The target was pyrroloquinoline quinone biosynthesis protein PqqD, from Calotrichaceae.

Target sequence: MFNSMINHNCPRLVKGARLFWDDVRQQKFLLFPEGALVLNNTSWDILQLCDGRHTVTDIVGILSAEYSHPNIEPDVLKLLNKITERGFLYYDPSSI

Starting nanobody (VHH), numbered sequentially along the chain: QVQLVESGGGLAKPGGSLRLSCVATGTIFNVIATGWYRQAPGKDRELVAEITSSGGTDYADSVKGRFTISRDDAKNAVYLQMSDLKSEDTAVYYCNILRYPNPDDETEAKMYWGQGTRVTVSS

In silico complex, binder last:
């Protein structure tokens, strides 16, 4: 149920959350008012596409092609669920 | 503990200027970035400007060319020079620091916030 609803919607970071690169320590973050989450490269790439203009299906397709790995969907859904549960994503309906 | 005190807010007319100051006290090390956010009534807090430990700056599109962030490491201070103020700049302005609170443990960074200083731009 969760997966079927989310695949047709476009995730978007809430206004209080944003991506940040620390070039001194080579560290990728999701920033939010109470702190920051350290992100790995896959999480960073997923969240960069969470702009309200890509469906979850689009995100999976883009990253599967970029990584040359056909089974990235579980990683995408796991991350999106984790960030959604923290309250940092919401989902716009697809405009198509 | 880090404590941040903003000052310099107040009433300005359109086209005017203000300079906000934020002074940090307490244990201040492993700073990743410092900056200014603002929150207008009924709106979410938004980034205005930030400056990283390496000196890189970033600005909201709405303030580019009008606002300048700077810092004075000797005073543990960050400043926001606001010029060409507009009514849309009316908000409570908050400074913040992003840092690793434990110098030997970089598993999580934290944000520290000031209490805010009000800026009102009206004719």

Every structure and outcome here reflects how a prediction model saw the interface, and none was measured in a lab.

The first design made the substitution F29→S in the binder's CDR1. The starting nanobody could not be placed reliably on the target, so this phenylalanine had no assignable contacts. The variant ranked about the same and was just as hard to place, leaving the start as the working design.

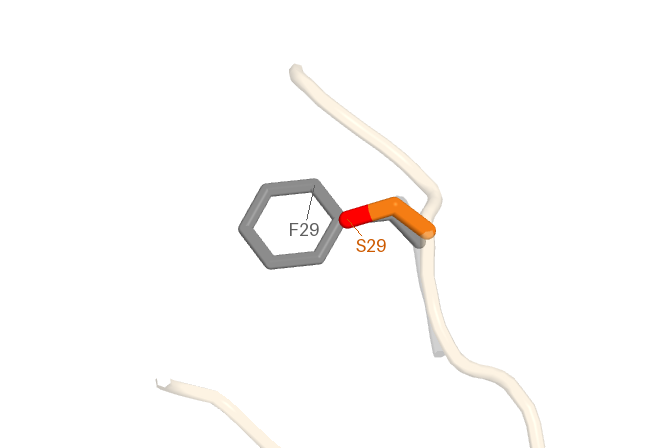
Binder F29→S, with the old side chain gray and the new one orange; target residues, blue in the close-ups, are too distant to appear here. Only one of the repeated predictions is pictured each time, with dashes for its possible hydrogen bonds; some don't hold up in repeat predictions, and the text doesn't count them.

G56→R replaced a CDR2 glycine, likewise without known contacts. Predicted binding was far stronger, and this became the working design. The nanobody now took a defined position, with R56 forming a salt bridge to target D23. A long, positive side chain reaching this acidic loop residue probably helped settle the binder.

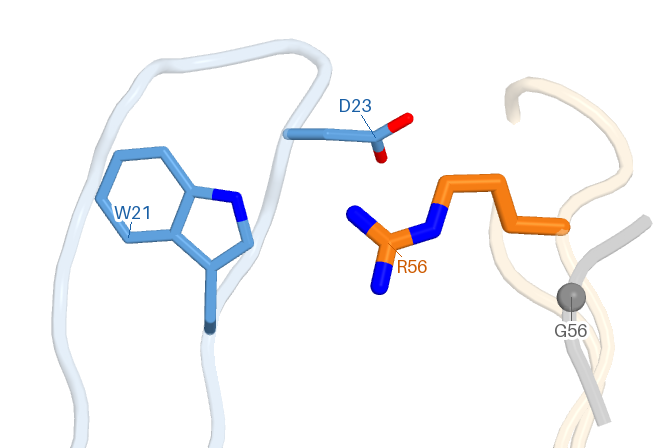
Binder G56→R beside target W21 and D23.

E108→Y changed a CDR3 glutamate that had no consistent partner on the target. The design ranked worse. The tyrosine found no partner either, and although binder E46 gained a salt bridge to target K15 and binder L98 met target F20, binder A109 and M111 lost their backbone hydrogen bonds to target A36 and E34. That main-chain pairing seemed to be worth more than the gains.

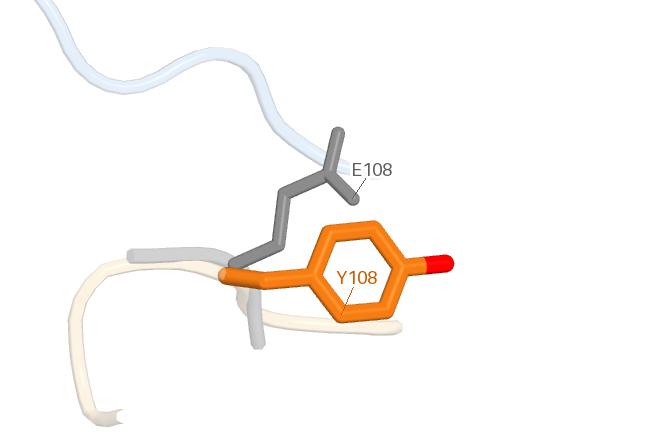
Binder E108→Y, with the old binder overlaid on the new pose and no target residue near enough to draw.

In CDR3, L98→I altered a leucine that rested against target L31 and A36. Predicted binding was far weaker, and no reliable binding mode remained. Isoleucine is similarly hydrophobic but branches closer to the backbone, so the position probably depended on shape as well as greasiness.

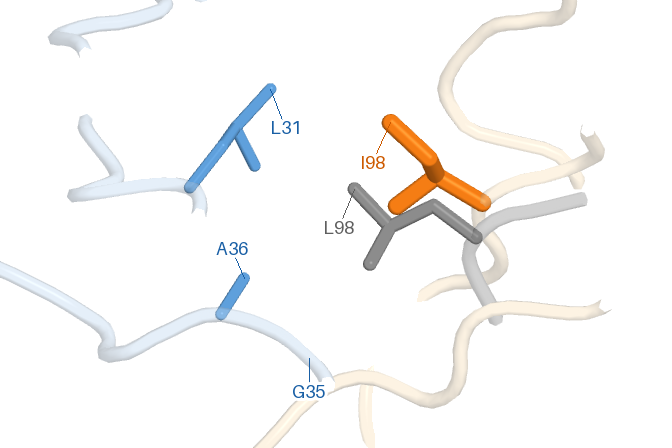
Binder L98→I with target L31, G35 and A36.

A109→T enlarged a CDR3 alanine whose backbone was hydrogen-bonded to that of target A36. This design ranked far worse and could not be placed with confidence. Threonine can make the same backbone bond in principle, but its branched side chain may not have fitted where the two chains ran so close.

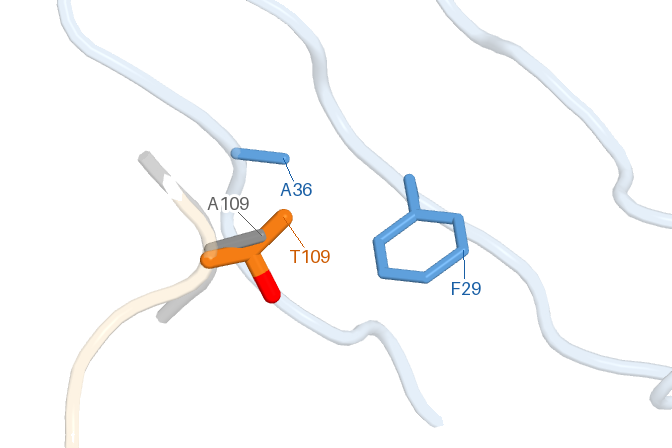
Binder A109→T with target F29 and A36.

The next design combined V31→Q in CDR1 with E106→F and T107→Y in CDR3. The valine's backbone had hydrogen-bonded to target R25, while the other two residues only grazed target V38. Predicted binding weakened, and the nanobody's position became uncertain. Two aromatic rings may have crowded the edge of the interface, though no single substitution could be blamed.

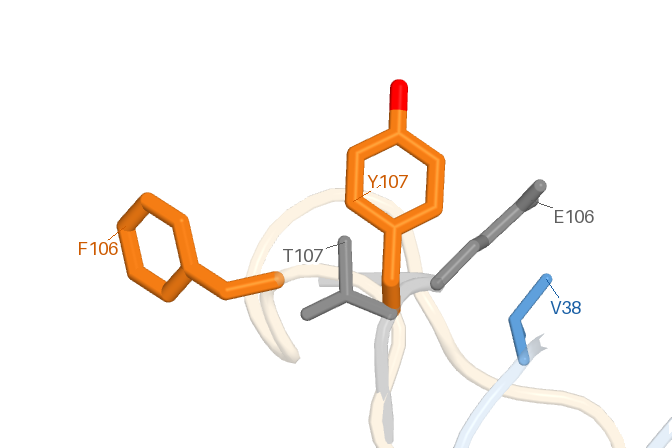
Binder T107→Y and E106→F near target V38.

V31→I, T52→K and R56→S were tried together. In the working design, the valine's backbone bonded to target R25, the CDR2 threonine lay against target F20, and the arginine paired with target D23. The combination ranked worse. Binder K52 kept the F20 contact and bonded to the backbone of target W21, but I31 and S56 only brushed the old partners of their positions. Binder Y100 and M111 also lost hydrogen bonds to target Q27 and E34. Removing the salt bridge was a plausible part of the cost.

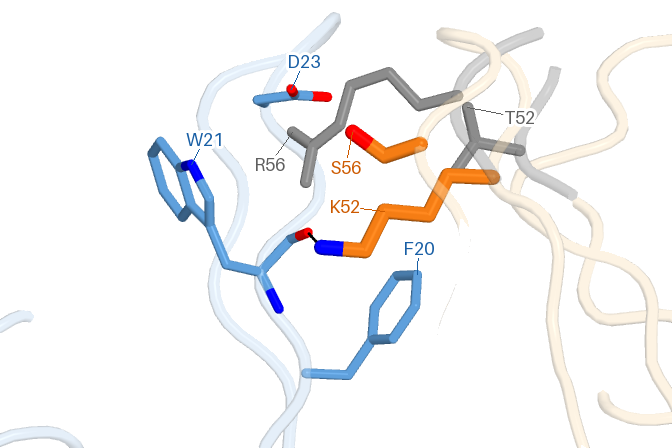
Binder T52→K and R56→S with target F20, W21 and D23.

M111→I replaced a CDR3 methionine that lay over target P33 and E34 and paired with the E34 backbone. Predicted binding was weaker. The isoleucine touched target G35 instead, and the backbone bonds at binder positions 109 and 111 both disappeared, as did the bond from binder Y100 to target Q27. Branching near the main chain may have pushed CDR3 out of alignment, which added packing on target F20 and F29 did not offset.

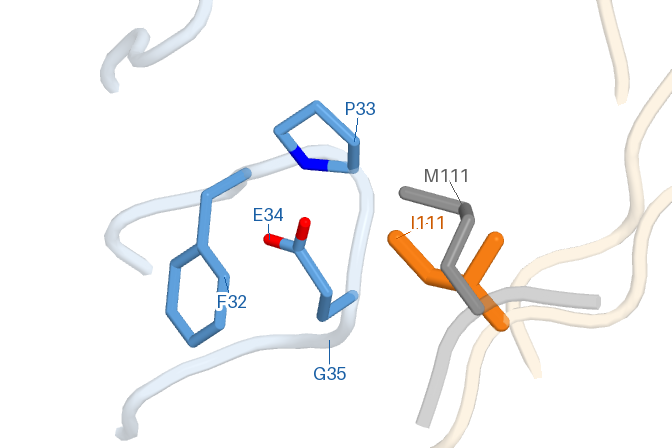
Binder M111→I along target F32, P33, E34 and G35.

Another design made three CDR3 substitutions, Y100→I, E106→M and T107→M. The tyrosine had hydrogen-bonded to target Q27 and leaned on target F29, while the other two made glancing contact with target V38. It ranked far worse, with no dependable placement. Losing the tyrosine's ring and hydroxyl was one possible cause, but the methionines could also have contributed.

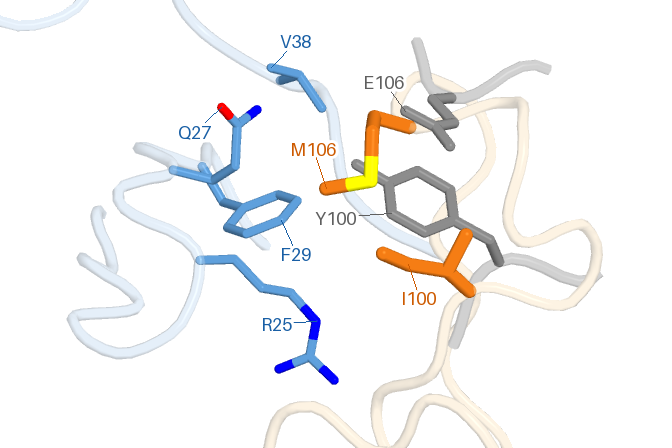
Binder Y100→I and E106→M with target R25, Q27, F29 and V38.

I32→E, R56→N and M111→W changed one residue in each CDR. The isoleucine had nestled among target F20, D22 and F29, the arginine had bridged to target D23, and the methionine had covered target P33 and E34. Predicted binding was far weaker, and no clear complex emerged. Any of the three could have hurt, by putting an acid near D22, removing a charge pair or adding a bulky ring beside the backbone pairing.

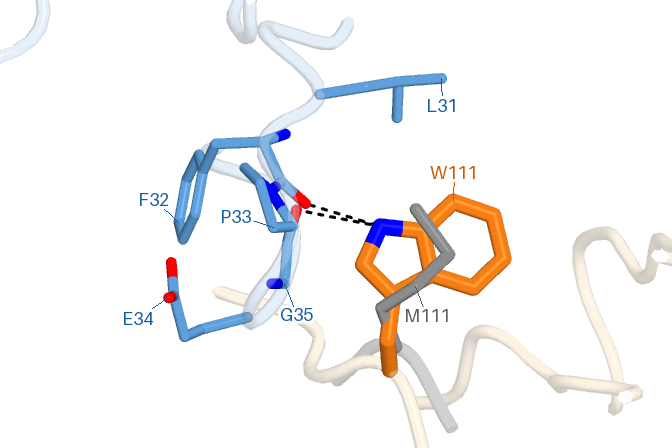
Binder M111→W beside the target stretch from L31 to G35.

E108→L put a hydrophobic side chain in place of the CDR3 glutamate, which had no persistent target contact. The design ranked far worse and lost its defined position. The glutamate's contacts did not explain this, although the tyrosine and leucine results together suggested that its charge or polarity mattered.

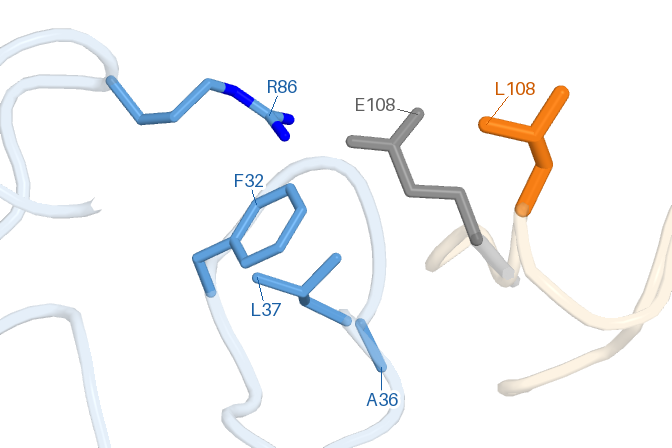
Binder E108→L, overlaid on the earlier design's pose, with target F32, A36, L37 and R86.

I32→Y on its own enlarged the CDR1 residue that sat against target F20, D22 and F29. It ranked worse. The tyrosine kept D22 and F29, reached target R25 and Q27, and hydrogen-bonded to the latter, but no longer touched F20. Compact hydrophobic packing on that ring was apparently more useful than a longer reach toward polar residues.

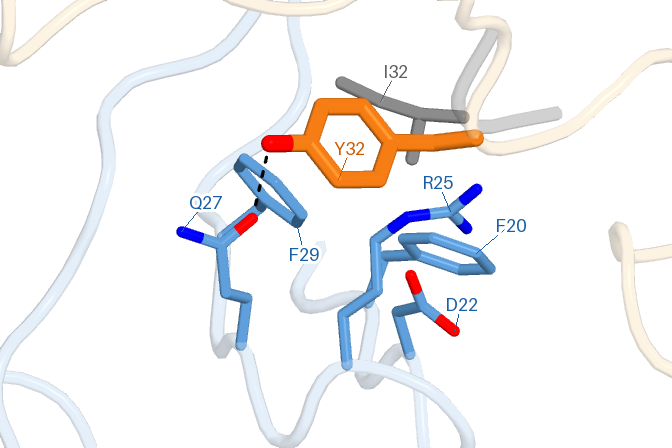
Binder I32→Y among target F20, D22, R25, Q27 and F29.

I32→D, A33→G and E108→W came as a set. Both CDR1 residues had touched target F20, with the isoleucine also meeting target D22 and F29, while the glutamate had no regular partner. Predicted binding was far weaker, and the binder could not be reliably positioned. Stripping nonpolar cover from F20 was a likely cost, though it could not be separated from the change at binder position 108.

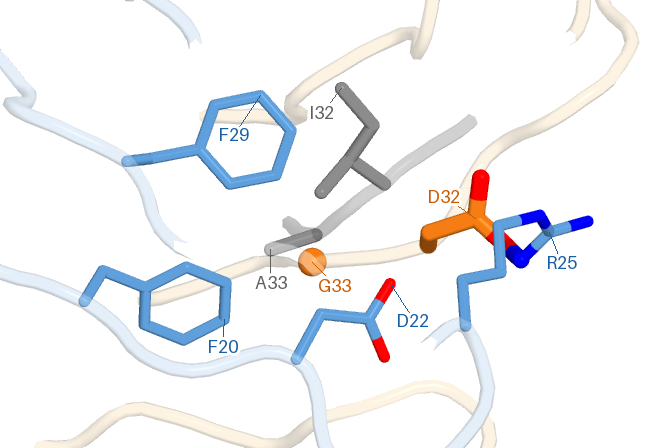
Binder I32→D and A33→G with target F20, D22, R25 and F29.

E106→W replaced a CDR3 glutamate that only skimmed target V38. The result ranked worse. The tryptophan lay against target R25 and its backbone bonded to target Q27, while binder Y100 switched its hydrogen bond from Q27 to target D22. Binder M111 lost both its packing and its backbone bond with target E34. The loop seemed to have accommodated the large ring at the expense of that pairing.

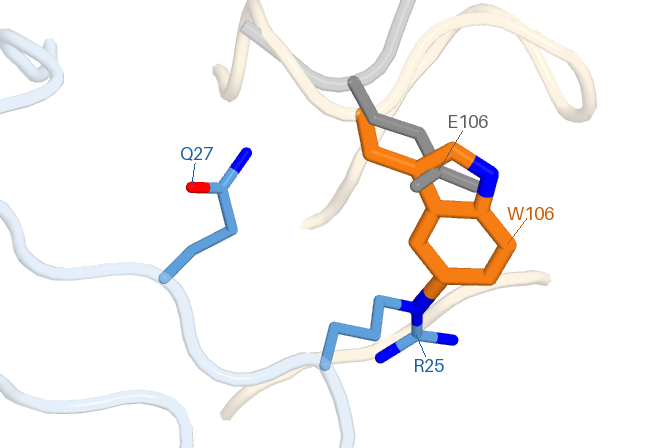
Binder E106→W with target R25 and Q27, the old binder overlaid on the new pose.

L98→F put an aromatic ring where the binder's leucine met target L31 and A36. Predicted binding was far weaker, with no trustworthy arrangement of the two proteins. As with isoleucine, a hydrophobic side chain of another shape did not substitute for leucine, which pointed to a tight steric fit.

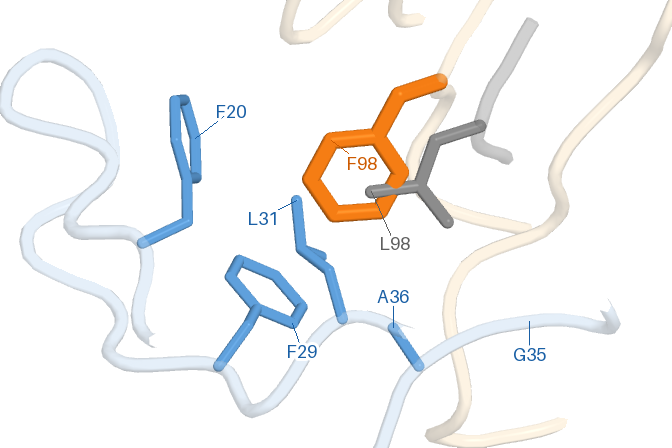
Binder L98→F with target F20, F29, L31, G35 and A36.

N30→D changed a CDR1 asparagine that lightly touched target R25. This ranked better and became the working design, now carrying both D30 and R56. The aspartate formed a salt bridge with R25, probably gaining from a complementary charge with almost no change in size. Elsewhere, binder Y100 moved its hydrogen bond from target Q27 to D22, and binder L47 lost contact with target R18.

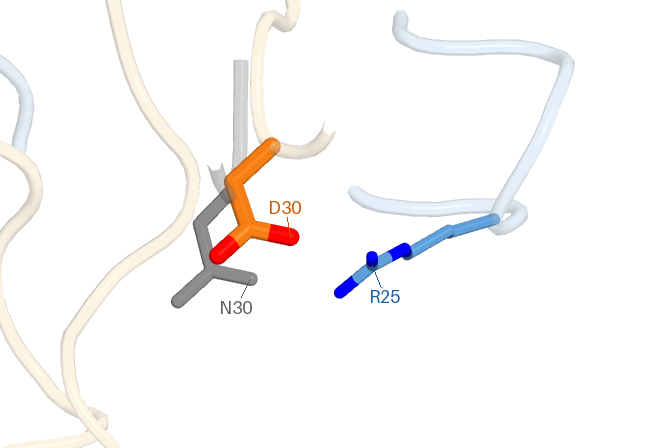
Binder N30→D beside target R25.

On that background, V31→I and A33→F in CDR1 were combined with T57→R in CDR2. Only the alanine had a steady target contact, with F20. Predicted binding was stronger, and all three were kept. Binder F33 packed against both target F20 and L31, while binder L98 gave up its contact with L31. Binder I31 and R57 made no lasting contacts. Fuller coverage of the hydrophobic patch by phenylalanine was the likeliest reason, but it was not tested alone.

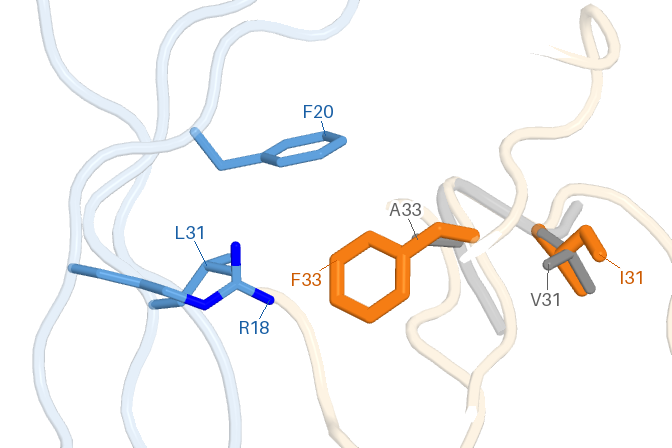
Binder A33→F and V31→I with target R18, F20 and L31.

This last design was the best overall, differing from the start by N30→D, V31→I, A33→F, G56→R and T57→R. It ranked far better than the start, and its interface was predicted with moderate confidence.

Final sequence: QVQLVESGGGLAKPGGSLRLSCVATGTIFDIIFTGWYRQAPGKDRELVAEITSSGRRDYADSVKGRFTISRDDAKNAVYLQMSDLKSEDTAVYYCNILRYPNPDDETEAKMYWGQGTRVTVSS

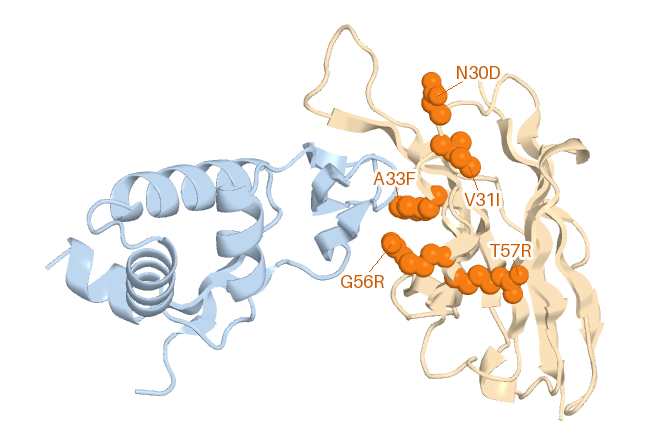
The whole final complex, with the target pale blue, the binder pale orange and the side chains that differ from the start as orange spheres.

Overall, the predictions favored closely fitted hydrophobic side chains over the target's strands. Binder I32, F33 and T52 covered target F20, with I32 also reaching target F29 and F33 reaching target L31, while binder L98 lay against target G35 and A36. Alongside this patch, the backbones of binder T107, A109 and M111 paired with those of target V38, A36 and E34. A small residue at 109 and a flexible, unbranched one at 111 appeared to suit that pairing.

Around this core, the predictions favored complementary charges. The best supported were an arginine at binder 56 for target D23 and an aspartate at binder 30 for target R25, each tested singly. In the final model, binder D44, E50 and E108 also formed salt bridges with target K15, R18 and R86, respectively, the last offering a possible reason to keep glutamate at 108. Binder Y37, S54 and Y100 added hydrogen bonds to target R18, D23 and D22.

The changes to avoid, by these predictions, were isoleucine or phenylalanine at binder 98, branching near the backbone at 109 or 111, tyrosine at 32, and large uncharged replacements for the glutamates at 106 and 108. Acids at 32 also fared badly, though only tested in combinations. New contacts elsewhere never made up for losing the backbone pairing between CDR3 and the target.